# Substitutions in a minibinder against a VRR-NUC domain-containing protein

Target sequence: MTELSEQQIQNKIIRDARNIPYKGRTLSDYIVHVPNGGKRSQRVGKAMQYGGVKRGYPDLVIDIARGGFHGLRIEIKKPDDGTVSPHQVERLQMLTDEGYRAVVTEGYQETMDEILNYLSLWP

Starting minibinder: MSAPEELIANVIANFESGRMTKQFSLDLLEAGLEFLMLLDKEPPSFKRRVGAQFDELMREVREAQ

Computed backbone of the complex, before any changes:
């Protein structure tokens, strides 16, 4: 079987979060996918940047506060093939400085483990 | 320790210390059990064993005064 792409890993996490109950909804209501990928013309890319799209912003936003953090931000990489760009490093550092838990994970299970561990922190 | 097992340990500590309420603990344990079932690198025997730990803790929390 072929390995899942970063996008396929992300899609699986979002889909599976629909099965997890949380506060009378599902966890998927609290996880936002940031659309950072895809080929774009230079003109379209610049228009999106004018609209506030930020290079290197983490793939997943978890809008739940735990353990003194304001929320969780995850940059997802394929196992053994992930490189964190300078833009991604800068964004993770900016978010950490502002009191978010901002991390890089490799693959589906590590990402699910991180979300679960985060949710287990004190409220 | 696996992430689901660590969650169990965290709920025990936080519920016993009063940092988590009964309802919050039960809601988190329910969510954690669903996470356990969704993990893709754990065999069914692991999921049954740890799932039983979730069930037992949920019962204990429901019965706590």
């Amino acid at each position: 079987m072929t390995e899942l792409s970063e996008q396929q890993i992300q899609n699986k996490i979002i889909r599976d979060a629909r099965n997890i109950p949380y506060k009378g909804r599902t966890l998927s209501d609290y996880i936002v996918h940031v659309p950072n990928g895809g080929k774009r013309s230079q003109r379209v890319g610049k228009a999106m940047q004018y609209g506030g799209v930020k290079r290197g912003y983490p793939d997943l936003v978890i809008d739940i506060a735990r353990g003194g953090f304001h929320g969780l931000r995850i940059e997802i990489k394929k196992p053994d093939d992930g490189t964190v760009s300078p833009h991604q490093v800068e964004r993770l550092q900016m978010l950490t400085d502002e009191g978010y838990r901002a991390v890089v994970t490799e693959g589906y299970q590590e990402t699910m483990d991180e979300i679960l561990n985060y949710l287990s922190l004190w409220p | 320790m696996s992430a689901p097992e660590e969650l169990i340990a965290n709920v025990i500590a936080n519920f016993e210390s009063g940092r988590m309420t009964k309802q919050f603990s039960l809601d988190l344990l329910e969510a954690g059990l669903e996470f356990l079932m969704l993990l893709d690198k754990e065999p069914p025997s692991f999921k049954r064993r740890v799932g039983a730990q979730f069930d037992e803790l949920m019962r204990e929390v429901r019965e706590a005064q």

The site on the VRR-NUC domain-containing protein centred on a hydrophobic helical patch (I20, L27, M112, I115, L116, L119), bordered by polar Q109, D113, N117 and S120 and basic K23 and R66. The 65-residue binder covered it with two helices and adjoining loops. Below, target residues are always labelled as such, and all others are the binder's.

All structures came from a model, and binding effects were computed from them, not measured.

## 1. R19->G and F35->L

Combining R19->G with F35->L made binding much less likely than for the starting design, by the model. Loop residue R19 had only grazed target P123, whereas F35 in helix 2 had spanned the hydrophobic patch. The variant could not be placed reliably, and neither substitution could be blamed individually.

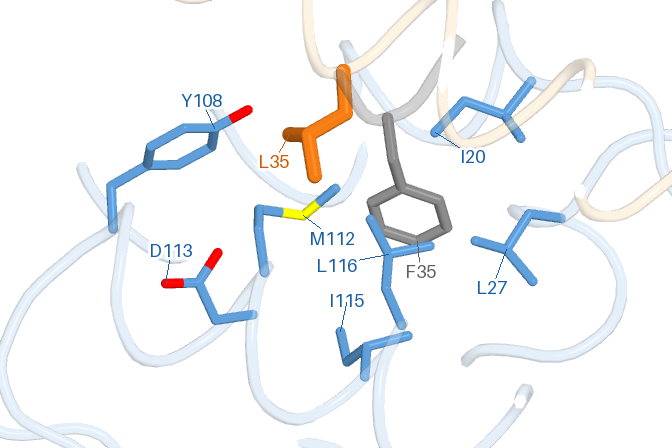
F35->L, old side chain gray and new orange, with target residues including I20, M112 and L116 in blue. Throughout, dashed lines are the polar contacts of just the one model drawn; a bond that most other predictions lack is treated as absent in the text.

## 2. D40->N

D40->N was predicted to be severely damaging. In the loop after helix 2, D40 had rested against target Y108 and formed a backbone hydrogen bond with target Q109. Asparagine is similar in shape but neutral, so the charge may have mattered, though no dependable structure emerged to show how.

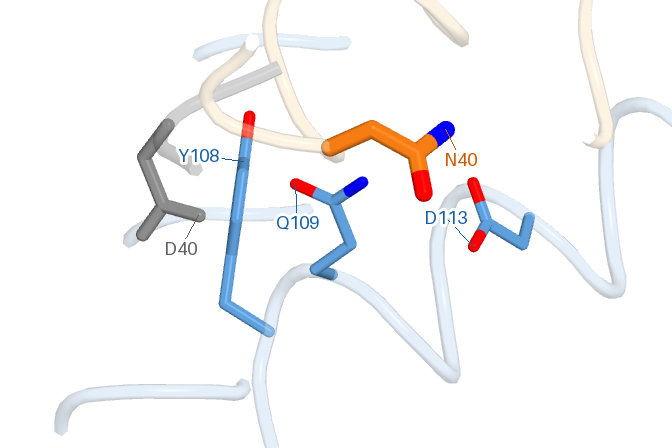
D40->N laid onto the earlier pose, beside target Y108, Q109 and D113.

## 3. A3->E and E42->L

With A3->E and E42->L, predicted affinity was far lower. A3 in helix 1 had sat against target D113 and L116, while loop residue E42 had brushed target Q109. Repulsion between E3 and target D113 was plausible, but the pairing and an uncertain binding mode left the cause open.

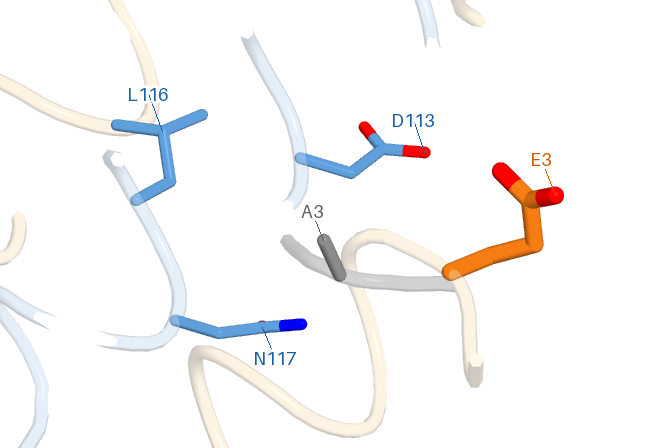
A3->E with target D113, L116 and N117.

## 4. N10->Y and F24->V

The variant carrying N10->Y and F24->V was expected to be a much weaker binder. N10 in helix 1 had hydrogen-bonded to target S120, and F24 in helix 2 had lain against target R66 and P123. The model found no convincing arrangement, and either change could have been responsible.

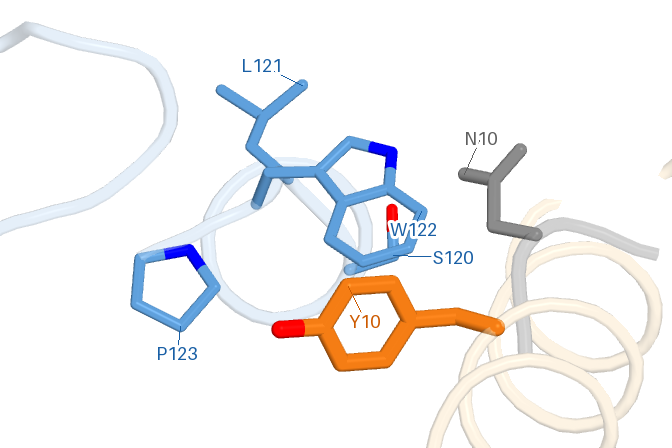
N10->Y with target S120, L121, W122 and P123.

## 5. E6->R

E6->R raised predicted affinity, and this variant became the working design. The helix 1 glutamate had hardly reached target N117. Arginine, longer and able to donate hydrogen bonds, formed one with that residue, which probably explained the gain.

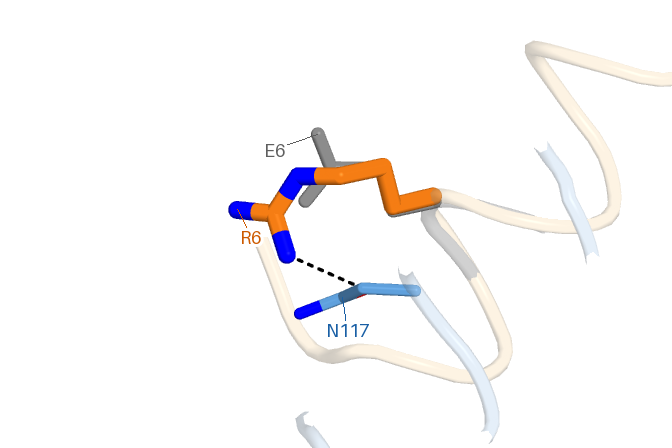
E6->R beside target N117.

## 6. A31->R

The model rated A31->R far less likely to bind than the working design. A31 in helix 2 had lightly touched target I20 and P21. Arginine pressed against target I20 and L116, and the binder shifted, apparently to accommodate a bulky charge on a hydrophobic surface. New hydrogen bonds formed, but R6 lost its own, and A3 and P4 left target L116.

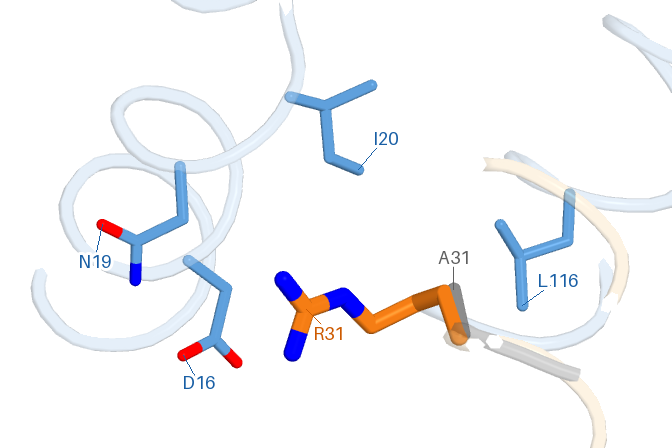
A31->R near target I20 and L116, with the old binder laid onto the new pose.

## 7. F35->I

F35->I was predicted to be advantageous and was carried forward. Isoleucine retained target I20, M112 and L116 but gave up target L27, I115 and L119. L7 and L38 also lost some packing, while D27 gained target Y22 and K23. The compact, β-branched side chain may have let helix 2 settle better against that target loop.

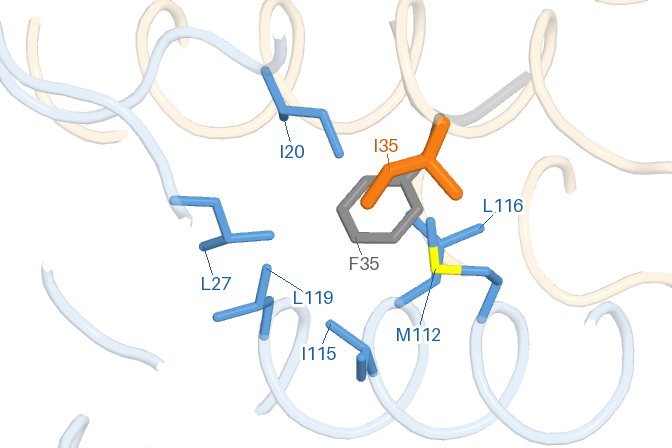
F35->I among target I20, L27, M112, I115, L116 and L119.

## 8. L7->Y and F24->E

Together, L7->Y and F24->E gave higher predicted affinity, and both entered the working design. In helix 1, L7 had been touching only target S120, whereas the larger tyrosine also covered target L116 and L119. E24 surrendered the phenylalanine's packing but put negative charge near target K23 and R66.

Elsewhere, N14 gained a hydrogen bond to the target S120 backbone, L28 met target Y22, and L39 met target M112. A3 lost target L116, and E42 lost a hydrogen bond to target Q109. This comparison could not divide the credit between the substitutions.

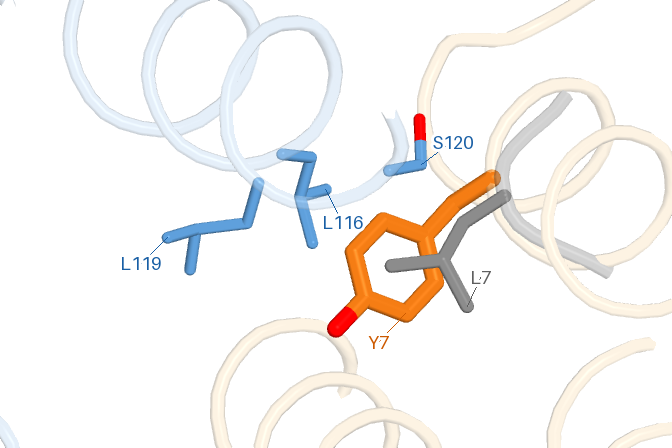
L7->Y with target L116, L119 and S120.

## 9. A3->K

A3->K sharply lowered predicted affinity. Lysine still touched target D113, an apparently favorable charge pairing, but P4 lost target L116, R6 its bond to target N117, and D27 target Y22. A long side chain here may have unseated the start of helix 1.

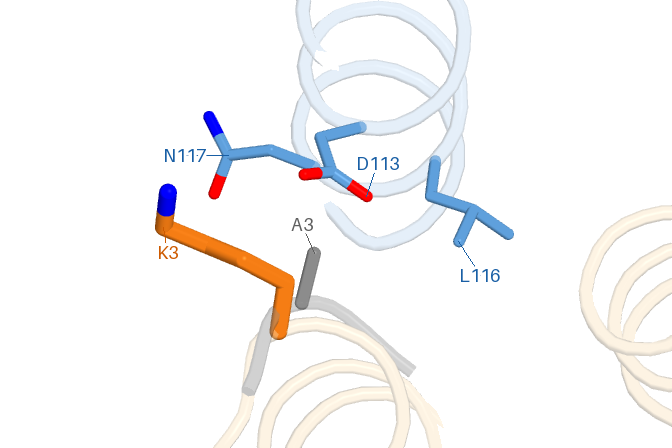
A3->K with target D113, L116 and N117.

## 10. E34->A

E34->A was predicted to be tolerated, with no clear gain, and was not kept. At this helix 2 position, alanine held target I20 but lost target P21, suggesting that the carboxylate contributed little.

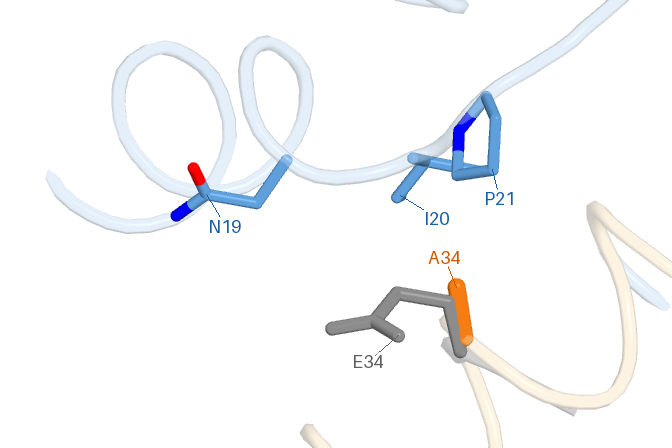
E34->A beside target N19, I20 and P21.

## 11. E34->V

Predicted affinity was essentially unchanged by E34->V, so glutamate stayed. Valine contacted target I20 and P21 just as glutamate had, and its hydrophobicity brought no evident benefit.

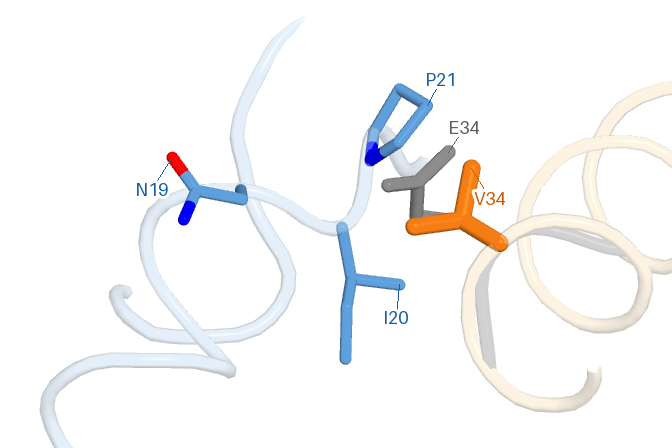
E34->V beside target N19, I20 and P21.

## 12. N14->Y and L38->Y

Pairing N14->Y with L38->Y was expected to give a far weaker binder. Y14 in helix 1 stayed against target W122 but lacked the hydrogen bond to the target S120 backbone. Y38 in helix 2 kept target D16 and I20 and added a hydrogen bond to target N19, which did not rescue the pair.

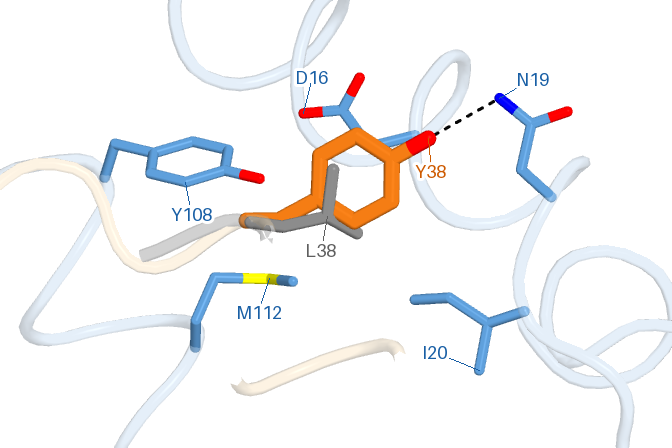
L38->Y with target D16, N19, I20, Y108 and M112.

## 13. N14->Y

Alone, N14->Y was predicted to be damaging. The ring lay against target L121 and W122, but the bond to target S120 disappeared and L39 left target M112. Added packing seemed a poor trade for that bond. The larger drop in variant 12 suggested that L38->Y had carried its own cost.

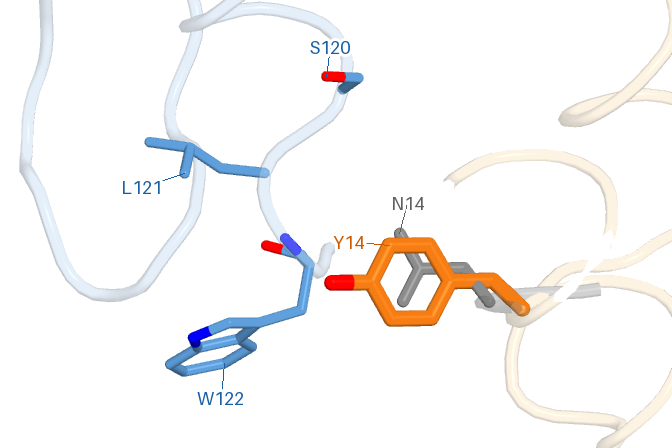
N14->Y with target S120, L121 and W122.

## 14. L28->Q

L28->Q left the binder much less likely to bind, by the model. This helix 2 leucine had nestled against target Y22 and L119. Glutamine instead hydrogen-bonded to target R66 and the target L119 backbone, while D27 lost target Y22 and K23. Polar bonds apparently could not replace the hydrophobic fit.

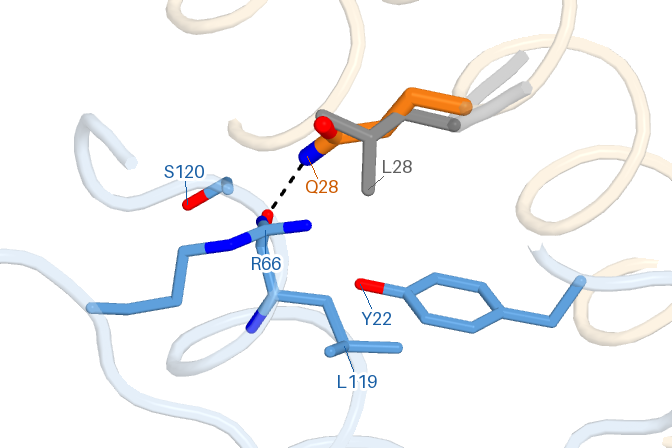
L28->Q among target Y22, R66, L119 and S120.

## 15. L39->M

Predicted affinity was lower with L39->M. Methionine kept target Q109 but lost target M112, and neighboring D40 lost both target Y108 and its backbone bond to target Q109. Branched leucine may have braced this loop better than flexible methionine.

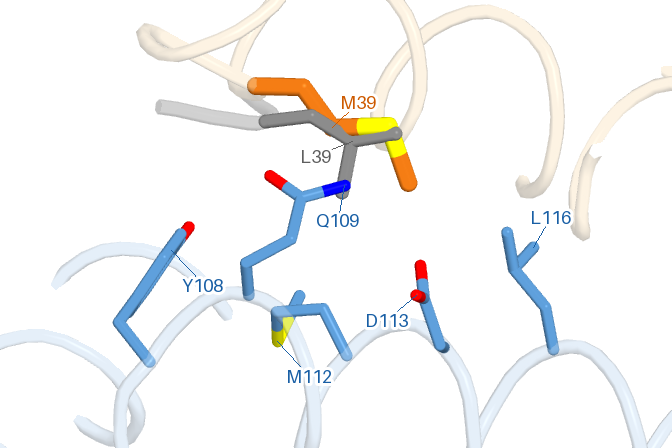
L39->M with target residues including Y108, Q109 and M112.

## 16. E24->F

The reversion E24->F was expected to weaken binding. Phenylalanine contacted target K23, R66 and P123, but D27 lost target Y22 and K23, and L28 lost target L119. Glutamate was thus favored in its own right alongside Y7, despite minimal direct contact, perhaps through attraction to the basic side chains.

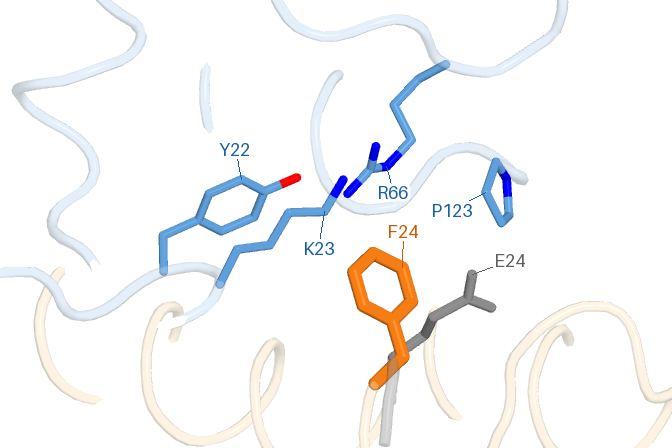
E24->F with target Y22, K23, R66 and P123.

## 17. P4->H

P4->H was predicted to be highly damaging. Proline had rested on target L116, whereas histidine found no lasting partner. A3 lost target D113, and R6 lost its bond to target N117. The rigid proline may have positioned the first turn of helix 1.

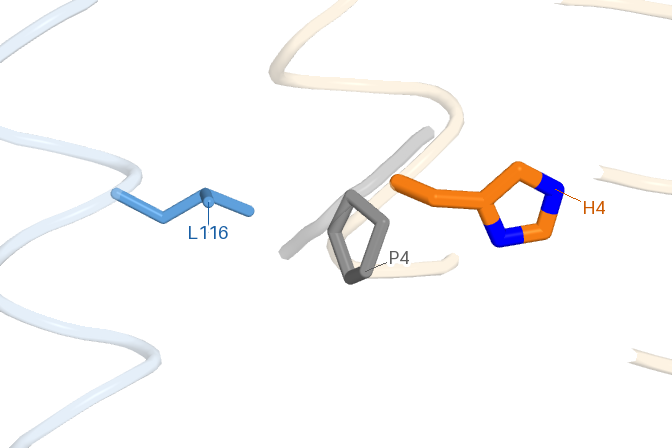
P4->H beside target L116.

## 18. E24->K and K41->D

With E24->K and K41->D, predicted affinity fell steeply. K24 brought positive charge close to target K23 and R66, and R6 and D27 lost their contacts. In the loop, D41 preserved the packing and backbone bond with target Q109. Repulsion at position 24 was the likelier cause, although it was not isolated.

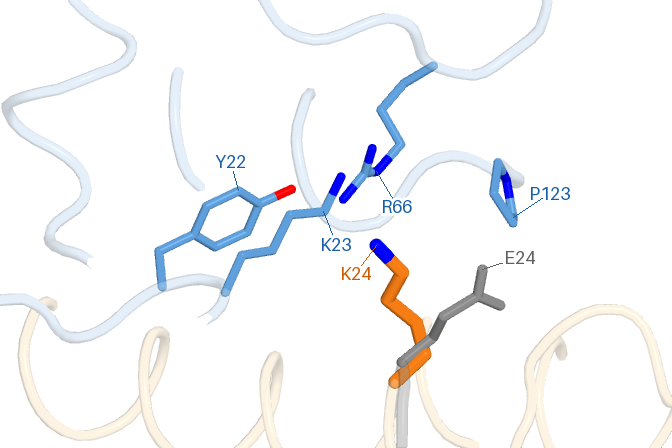
E24->K with target Y22, K23, R66 and P123.

## 19. P4->Y

P4->Y was expected to make a much weaker binder. Tyrosine maintained contact with target L116, yet R6 lost its bond to target N117, Y7 left target L119, and E30 left target P21. As with histidine, losing proline's compact, rigid shape seemed to disturb other contacts.

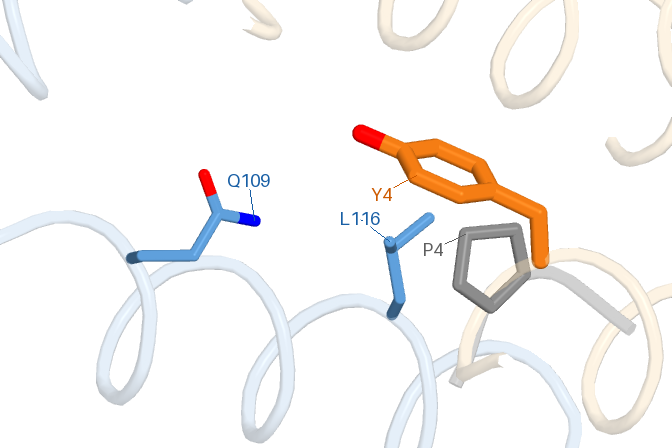
P4->Y with target Q109 and L116.

## The final design and what the target favors

Variant 8 ranked best overall, carrying E6->R, L7->Y, F24->E and F35->I. Its interface was modelled with confidence, and its predicted affinity was far higher than the starting design's.

Final sequence: MSAPERYIANVIANFESGRMTKQESLDLLEAGLEILMLLDKEPPSFKRRVGAQFDELMREVREAQ

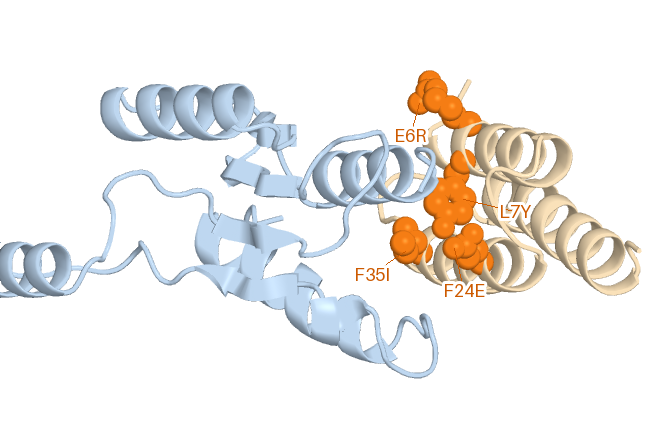
The final complex, target pale blue and binder pale orange, with side chains that differ from the start as orange spheres.

The predictions favor covering the target's hydrophobic patch and its margins with Y7, L28, I35, L38 and L39, although Y7 was never assessed alone. Fit appears to matter more than bulk, since isoleucine outranked phenylalanine at 35 and leucine outranked methionine at 39.

Around the patch, the favored design hydrogen-bonds through R6 to target N117, through N10 and N14 to target S120, and through backbone bonds linking D40 and K41 with target Q109. The model prefers a small residue at 3, proline at 4, aspartate at 40, and an acid at 24 near target K23 and R66. Position 34 accepts glutamate, alanine or valine.

The predictions argue against long charged side chains at 3 and 31, aromatic rings at 4 and 14, a polar residue at 28 and, less certainly, positive charge at 24 or tyrosine at 38.